# Editing an antibody Fv against an actinomycete HEAT repeat protein

Target, a HEAT repeat-containing protein from Actinomycetes (possibly a single domain): MTAAKRFERAMRLMRRHDPQSQEDGFRLLLPHAADHVGELLQAFADEHDHGLRCWLLELIGAARSPAALPLLVEQLHGDDTSLREWAARGLRLLDTKPAREHLWRARADGLIG

Starting Fv: VH: EVQLVESGGGLVQPGGSLRLSCAASGYTFTRFEIHWVRQAPGKGLEWIGGILFQLGVTIFSPKFKGRFTISADTSKNTAYLQMNSLRAEDTAVYYCARSFRGNDFDYWGQGTLVTVSS VL: DIQMTQSPSSLSASVGDRVTITCRASSSSKYLQVHWYQQKPGKAPKLLIYSTSNLESGVPSRFSGSRSGTDFTLTISSLQPEDFATYYCQQSLNGHTFGQGTKVEIK

Computed backbone of the complex, before any changes:
């Protein structure tokens, strides 16, 4: 399966309103998240469904890409409690010096647990 | 068949504590969130907080943070609401509800009544 | 913190009437979705509409949901005897917030 076809199929599955289909799509992408960073960032920006935004942010974190740092920091400081926690997890996985600094500050400010 | 069953409600004095249970069955417990919602007699629904097993965290409405805690025993498929420093305005029916990834609440328990009265 | 202001608080209607209930959100976010619940006395709430406009399985097609700006609307196209209940909206973007409820009573 080509990378482009993998991403398209996973997104179709995750956009269904059925939890099992959503998990199937997530599992298809998770091992390959690093191959799809740009597509994941764009999909997160475009998506309106809260649950799917959480799935996408989890995948973005799993990619461990420095390219995701601006988005993860943005969500860390956002108003959405769940997205803040997923962003914090993504920053912990990224584990660069800037990521660790942002996490320390956010915890000190009471934004995350 | 998905079922949620609350228990542990009853009469408690102001300043007291009470622990409610939400026993879940018919689905894989840790794949869904469990949330607590209360309803005072003749009043509307009020979200208290939830446990998000996928993230390993609890989240709360700002109103309840500090007085109430949420926990679970995954070996028993049961979530708990620990309520402390109870006041008369905490008198309500307490529901647990299931959510997938922070969305709508698709299944609810029957509720358990908590009465806080001197 | 996103507030949901639901109106009206109550209404009286006859079988066959078109009924409209509105929730106004304090947020204009494009990511905001609203769910609708029906509650009958002594019973737990029941999901009717999820993610603003999607009908839950087993819910009659006379129920519909929509959004215009910050206003989210539940419509019952032809009220039936079993529809006399209290209705709640819920946002799920930032935590959860319910509207105050709308009691639909027999005229």

The site was mostly helical, taking in target residues P19–E23, G51–E58 and T81–R89, along with loop residues such as H48 and D79. Numbering is sequential along each chain. Antibody residues are marked VH or VL, and unmarked residues belong to the target.

All structures and binding outcomes here were computed, and none was measured. The starting Fv served as the first lead.

## 1. VH L55W/F100L

VH L55, in CDR-H2, rested against E85 and W86, while VH F100, in CDR-H3, lay against P19, Q22 and W55. Predicted binding versus the current lead was much weaker.

The model could not place this candidate reliably. Extra bulk in CDR-H2, the loss of a ring in CDR-H3, or both could have been responsible.

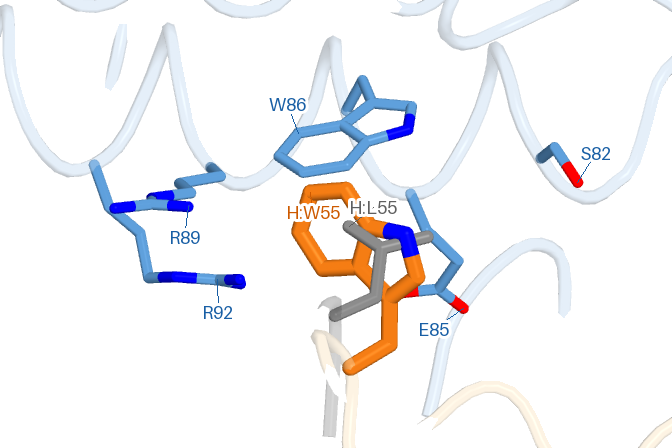
VH L55W near target E85, W86 and R89, with the old side chain in gray, the new one in orange and target residues in blue. Here and below, any dashes link polar atoms that lie close in one sampled model; the description keeps to bonds found in a majority of the models.

## 2. VH Q54Y

VH Q54, in CDR-H2, leaned on W86. With tyrosine there, predicted binding held about level, and the lead stayed.

The tyrosine touched the same tryptophan and found no other partner, so the ring apparently added little.

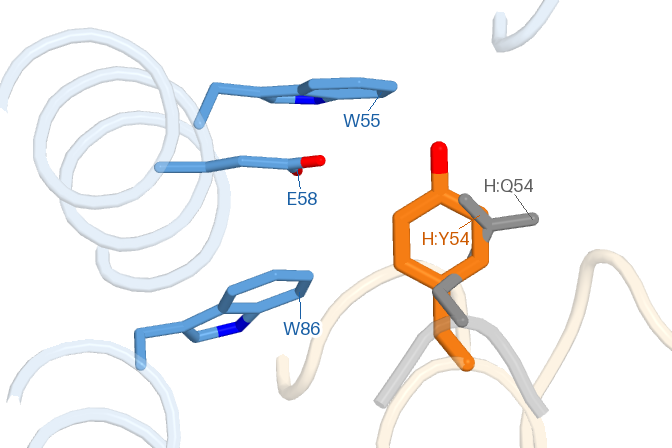
VH Q54Y with target W55, E58 and W86.

## 3. VH R101E

VH R101, in CDR-H3, packed against G51, W55 and W86 and formed a salt bridge with E58. In the glutamate variant, modelled binding was far weaker than in the current lead.

No dependable pose emerged. Reversing the charge would replace the salt bridge with repulsion, and probably also forfeit the favorable interaction between a cation and tryptophan rings.

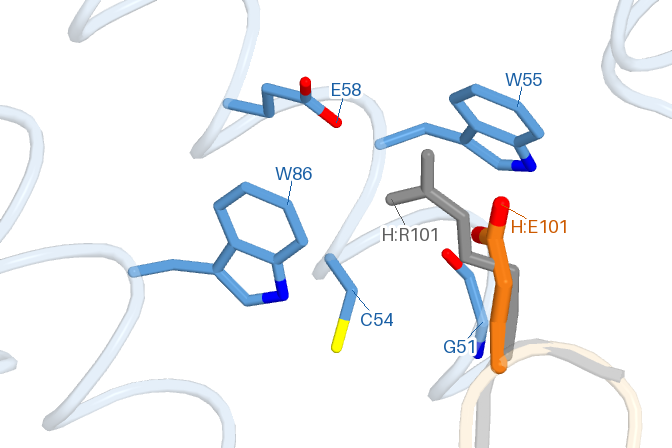
VH R101E, overlaid on the earlier design's pose, with target W55, E58 and W86.

## 4. VL Y31R

VL Y31, in CDR-L1, hydrogen-bonded to the A45 backbone and touched E47, H48 and R53. Against the current lead, the arginine candidate was predicted to be roughly equivalent, and it was not adopted.

Arginine kept the packing on H48 and R53, which may have been enough. It gave up A45 and E47 and brought a like charge near R53, while VL N94 lost its packing on D79.

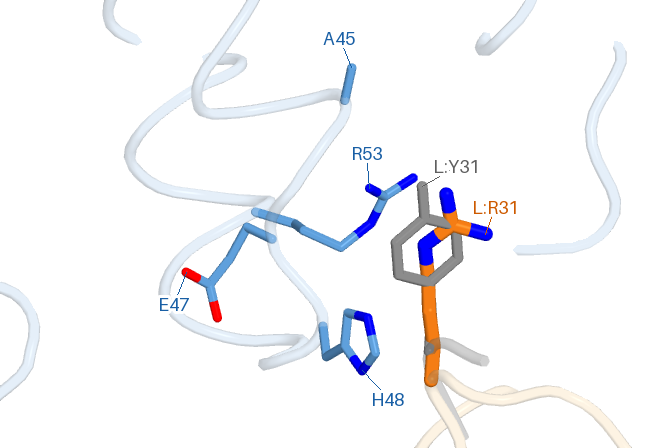
VL Y31R with target A45, E47, H48 and R53.

## 5. VH L55R/V57N

These CDR-H2 residues both touched E85, and VH L55 also reached W86. Predicted binding worsened with the pair.

The pose was too uncertain to interpret. An arginine near E85 looks attractive on paper, but two nonpolar contacts were replaced at once, and the individual effects cannot be separated.

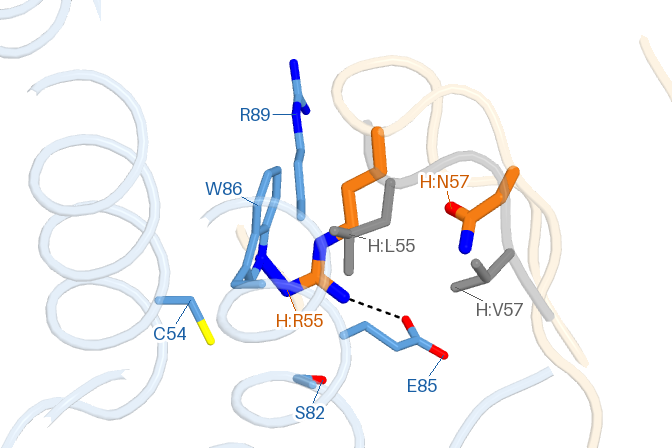
VH L55R/V57N with target E85, W86 and R89.

## 6. VH R101S

This edit put serine in place of the arginine that paired with E58 and lay against W55 and W86. The variant's computed binding was weaker than the current lead's.

It had no trustworthy pose. Serine brings no repelling charge, so the drop suggests that the arginine's reach and positive charge were useful in themselves.

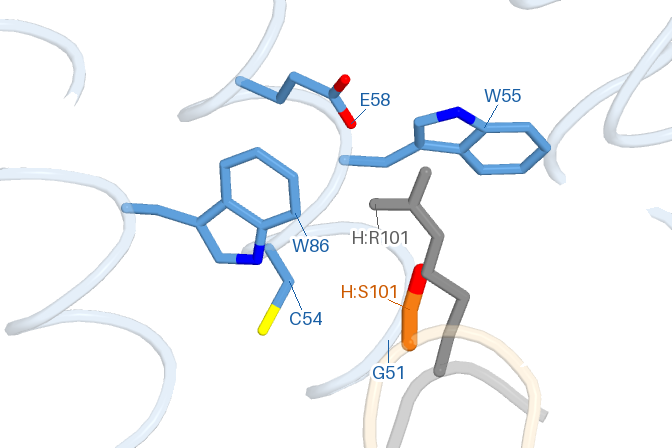
VH R101S with target W55, E58 and W86.

## 7. VL Y31W/S51Y

VL Y31 sat against E47, H48 and R53 with its hydrogen bond to A45, whereas VL S51, in CDR-L2, only grazed D49. Compared with the current lead, the prediction was much weaker binding.

The model settled on no clear arrangement. Both side chains grew, making crowding plausible, though neither edit was tested alone.

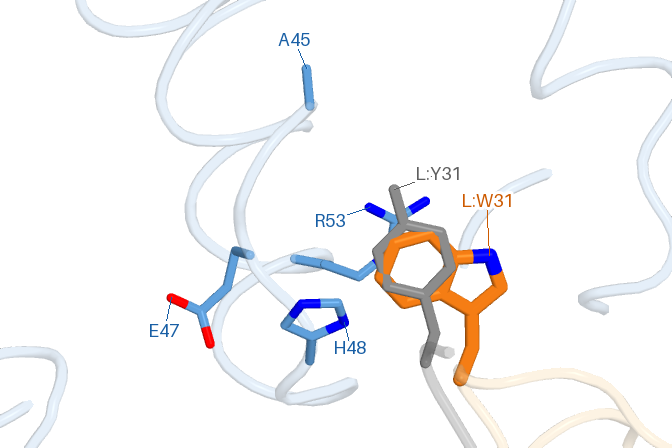
VL Y31W with target A45, E47, H48 and R53.

## 8. VH G102N/VL K30R

VH G102, in CDR-H3, only brushed H50. VL K30, in CDR-L1, packed against H48 and hydrogen-bonded to it through the backbone. Predicted binding improved, and this candidate became the current lead.

VH N102 hydrogen-bonded to S82, packed on H50 and made a backbone hydrogen bond to that histidine. VL R30 kept the H48 bond and added one to the A45 backbone. These polar links probably helped, but the credit belongs to the pair.

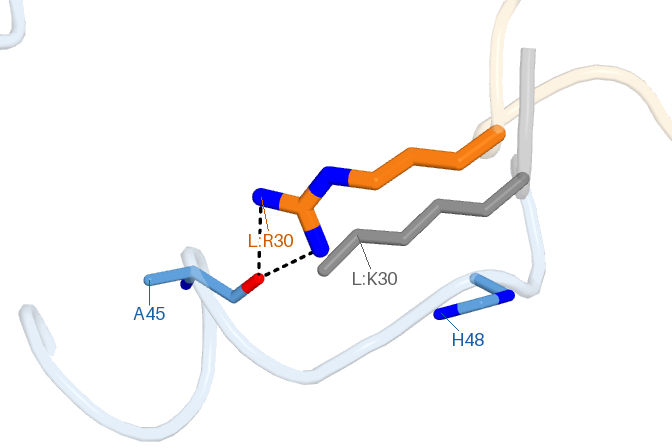
VL K30R with target A45 and H48.

## 9. VL Y50M

VL Y50, a framework residue, rested on H17. With methionine, modelled binding was about as strong as in the current lead, which was kept.

Methionine made no lasting contact. VH D104 and VL E56 lost hydrogen bonds to H17, and VL R30 lost its bond to H48. Meanwhile VL N54 packed on H17 and the VL G95 backbone bonded to T81, perhaps offsetting the losses.

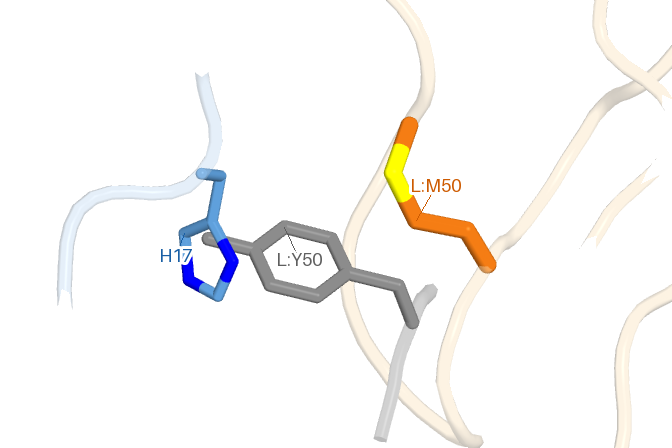
VL Y50M with target H17.

## 10. VH F32H/VL Y31F

VH F32, in CDR-H1, covered P19, and VL Y31 touched H48 and R53 while bonding to the A45 backbone. This candidate's predicted binding fell far below the current lead's.

Its placement was unreliable. Phenylalanine lacks tyrosine's hydroxyl, but VL Y31R had lost the A45 bond without apparent cost. The more polar ring beside P19 is therefore also a suspect, though neither edit was isolated.

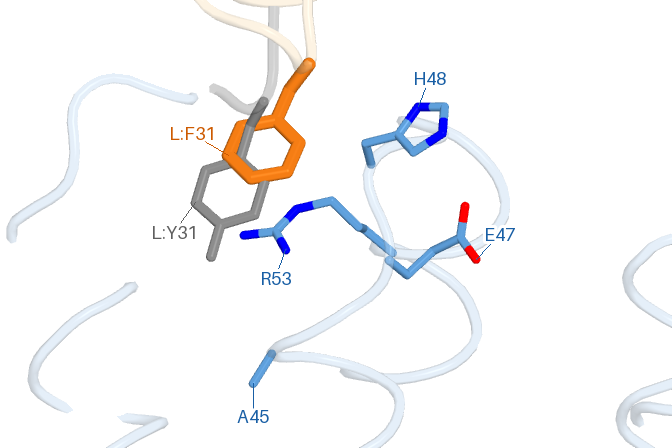
VL Y31F with target A45, E47, H48 and R53.

## 11. VH R101H

In the current lead, VH R101 paired with E58, packed against G51, C54, W55 and W86, and made a backbone hydrogen bond to H50. Computed binding worsened sharply with histidine.

No convincing pose was found. Histidine is shorter and mostly neutral, so, like glutamate and serine, it presumably could not supply a positive charge within reach of E58.

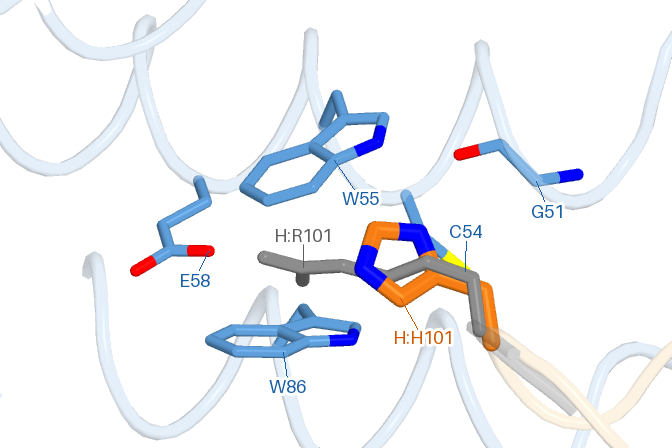
VH R101H with target C54, W55, E58 and W86.

## 12. VH L55F

Here the leucine lying against E85 and W86 was changed on its own. The phenylalanine variant was expected to bind more weakly than the current lead.

The pose was again uncertain. Phenylalanine is also hydrophobic, so shape was the likelier problem. That would fit the earlier candidates with bulkier tryptophan or arginine here, although both carried a second edit.

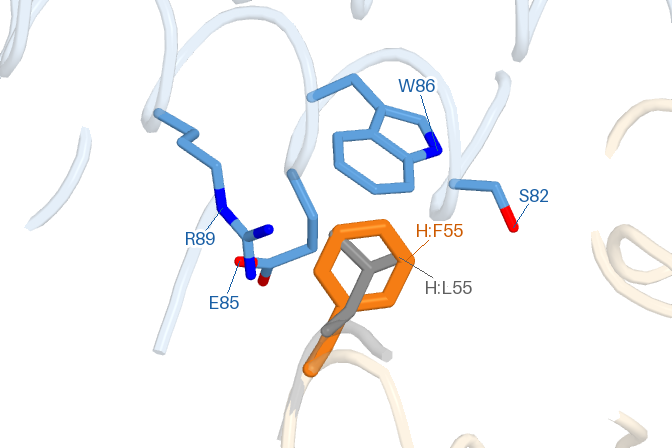
VH L55F with target E85, W86 and R89.

## 13. VL S92N

VL S92, in CDR-L3, was only just in contact with H50. Predicted binding was stronger with asparagine than in the current lead, and the edit was carried forward.

The longer side chain packed against H50, probably closing a gap that serine had left.

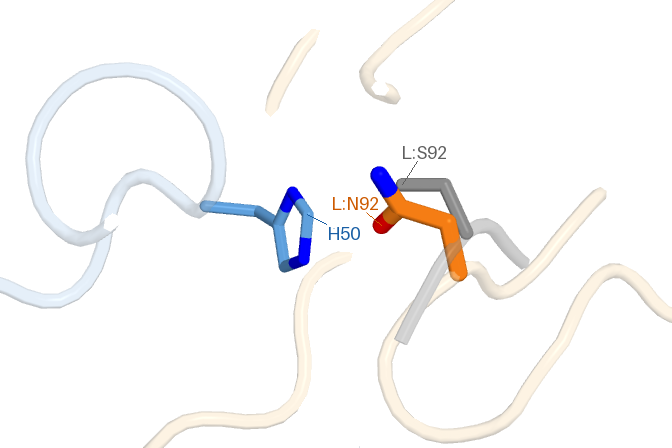
VL S92N with target H50.

## 14. VH N103E

VH N103, in CDR-H3, hydrogen-bonded to D49 and touched G51. With glutamate, predicted binding improved greatly, making this the current lead.

VH E103 packed against H50 and hydrogen-bonded to it, a pairing that suits a carboxylate and a histidine. VH N102 gave up H50 and VH R101 left G51, while VL Q33 bonded to D49, VL L93 packed on D80 and VH L55 reached R89. The gain may have come from this wider resettling as well as the new bond.

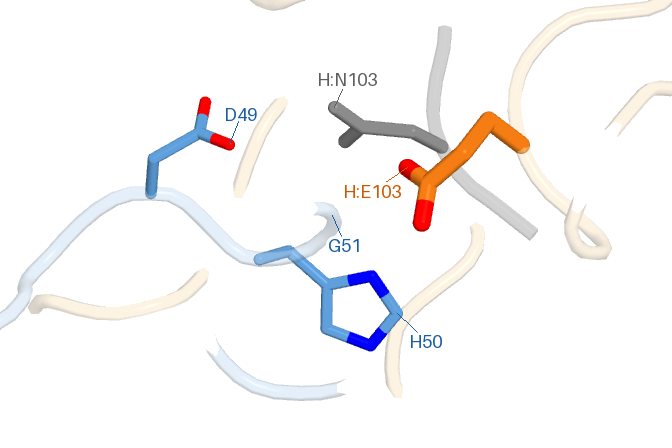
VH N103E with target D49, H50 and G51.

## 15. VH R31P/VL Y50T

VH R31, in CDR-H1, formed a salt bridge with E23 and a hydrogen bond with Q20, and VL Y50 lay against H17. In this variant, modelled binding was much weaker than in the current lead.

There was no reliable pose to inspect. Proline cannot make arginine's polar contacts and restricts the backbone. Since VL Y50M was tolerated, proline is the likelier cause, but threonine was never tested alone.

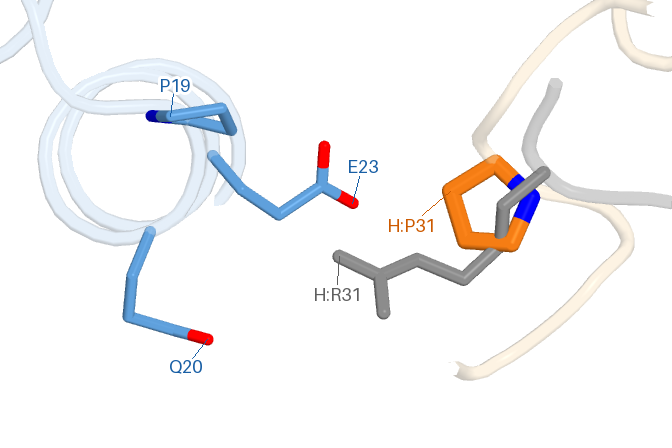
VH R31P with target P19, Q20 and E23.

## The resulting design and what the target favors

Candidate 14 was the best overall, carrying VH G102N/N103E and VL K30R/S92N. It was predicted to bind far better than the starting Fv, with a confidently modelled interface.

Final Fv: VH: EVQLVESGGGLVQPGGSLRLSCAASGYTFTRFEIHWVRQAPGKGLEWIGGILFQLGVTIFSPKFKGRFTISADTSKNTAYLQMNSLRAEDTAVYYCARSFRNEDFDYWGQGTLVTVSS VL: DIQMTQSPSSLSASVGDRVTITCRASSSSRYLQVHWYQQKPGKAPKLLIYSTSNLESGVPSRFSGSRSGTDFTLTISSLQPEDFATYYCQQNLNGHTFGQGTKVEIK

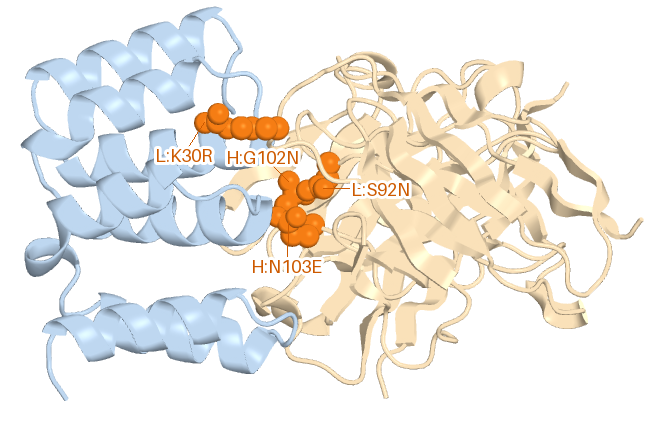
The final complex, with the target in pale blue, the Fv in pale orange and the side chains that differ from the start as orange spheres.

The predictions favor a long, positive side chain at VH 101, pairing with E58 and lying against W55 and W86. Beside it, they favor glutamate at VH 103 for H50. Asparagine at VH 102, bonded to S82, and arginine at VL 30 helped as a pair. Asparagine at VL 92 helped alone, although neither VL edit kept a clear contact in the final model.

Around that core, the models support a compact aliphatic residue at VH 55 against E85, W86 and R89. They also support keeping the rings of VH F32 and VH F100 on P19, and VH R31 paired with E23, though these were only changed alongside other edits. VL Q33 held D49, and CDR-L3 hydrogen-bonded to T81.

VH 54, VL 31 and VL 50 each accepted a substitution with no predicted gain. The predictions argue most clearly against shortening or reversing the charge of VH R101, and against adding bulk at VH 55.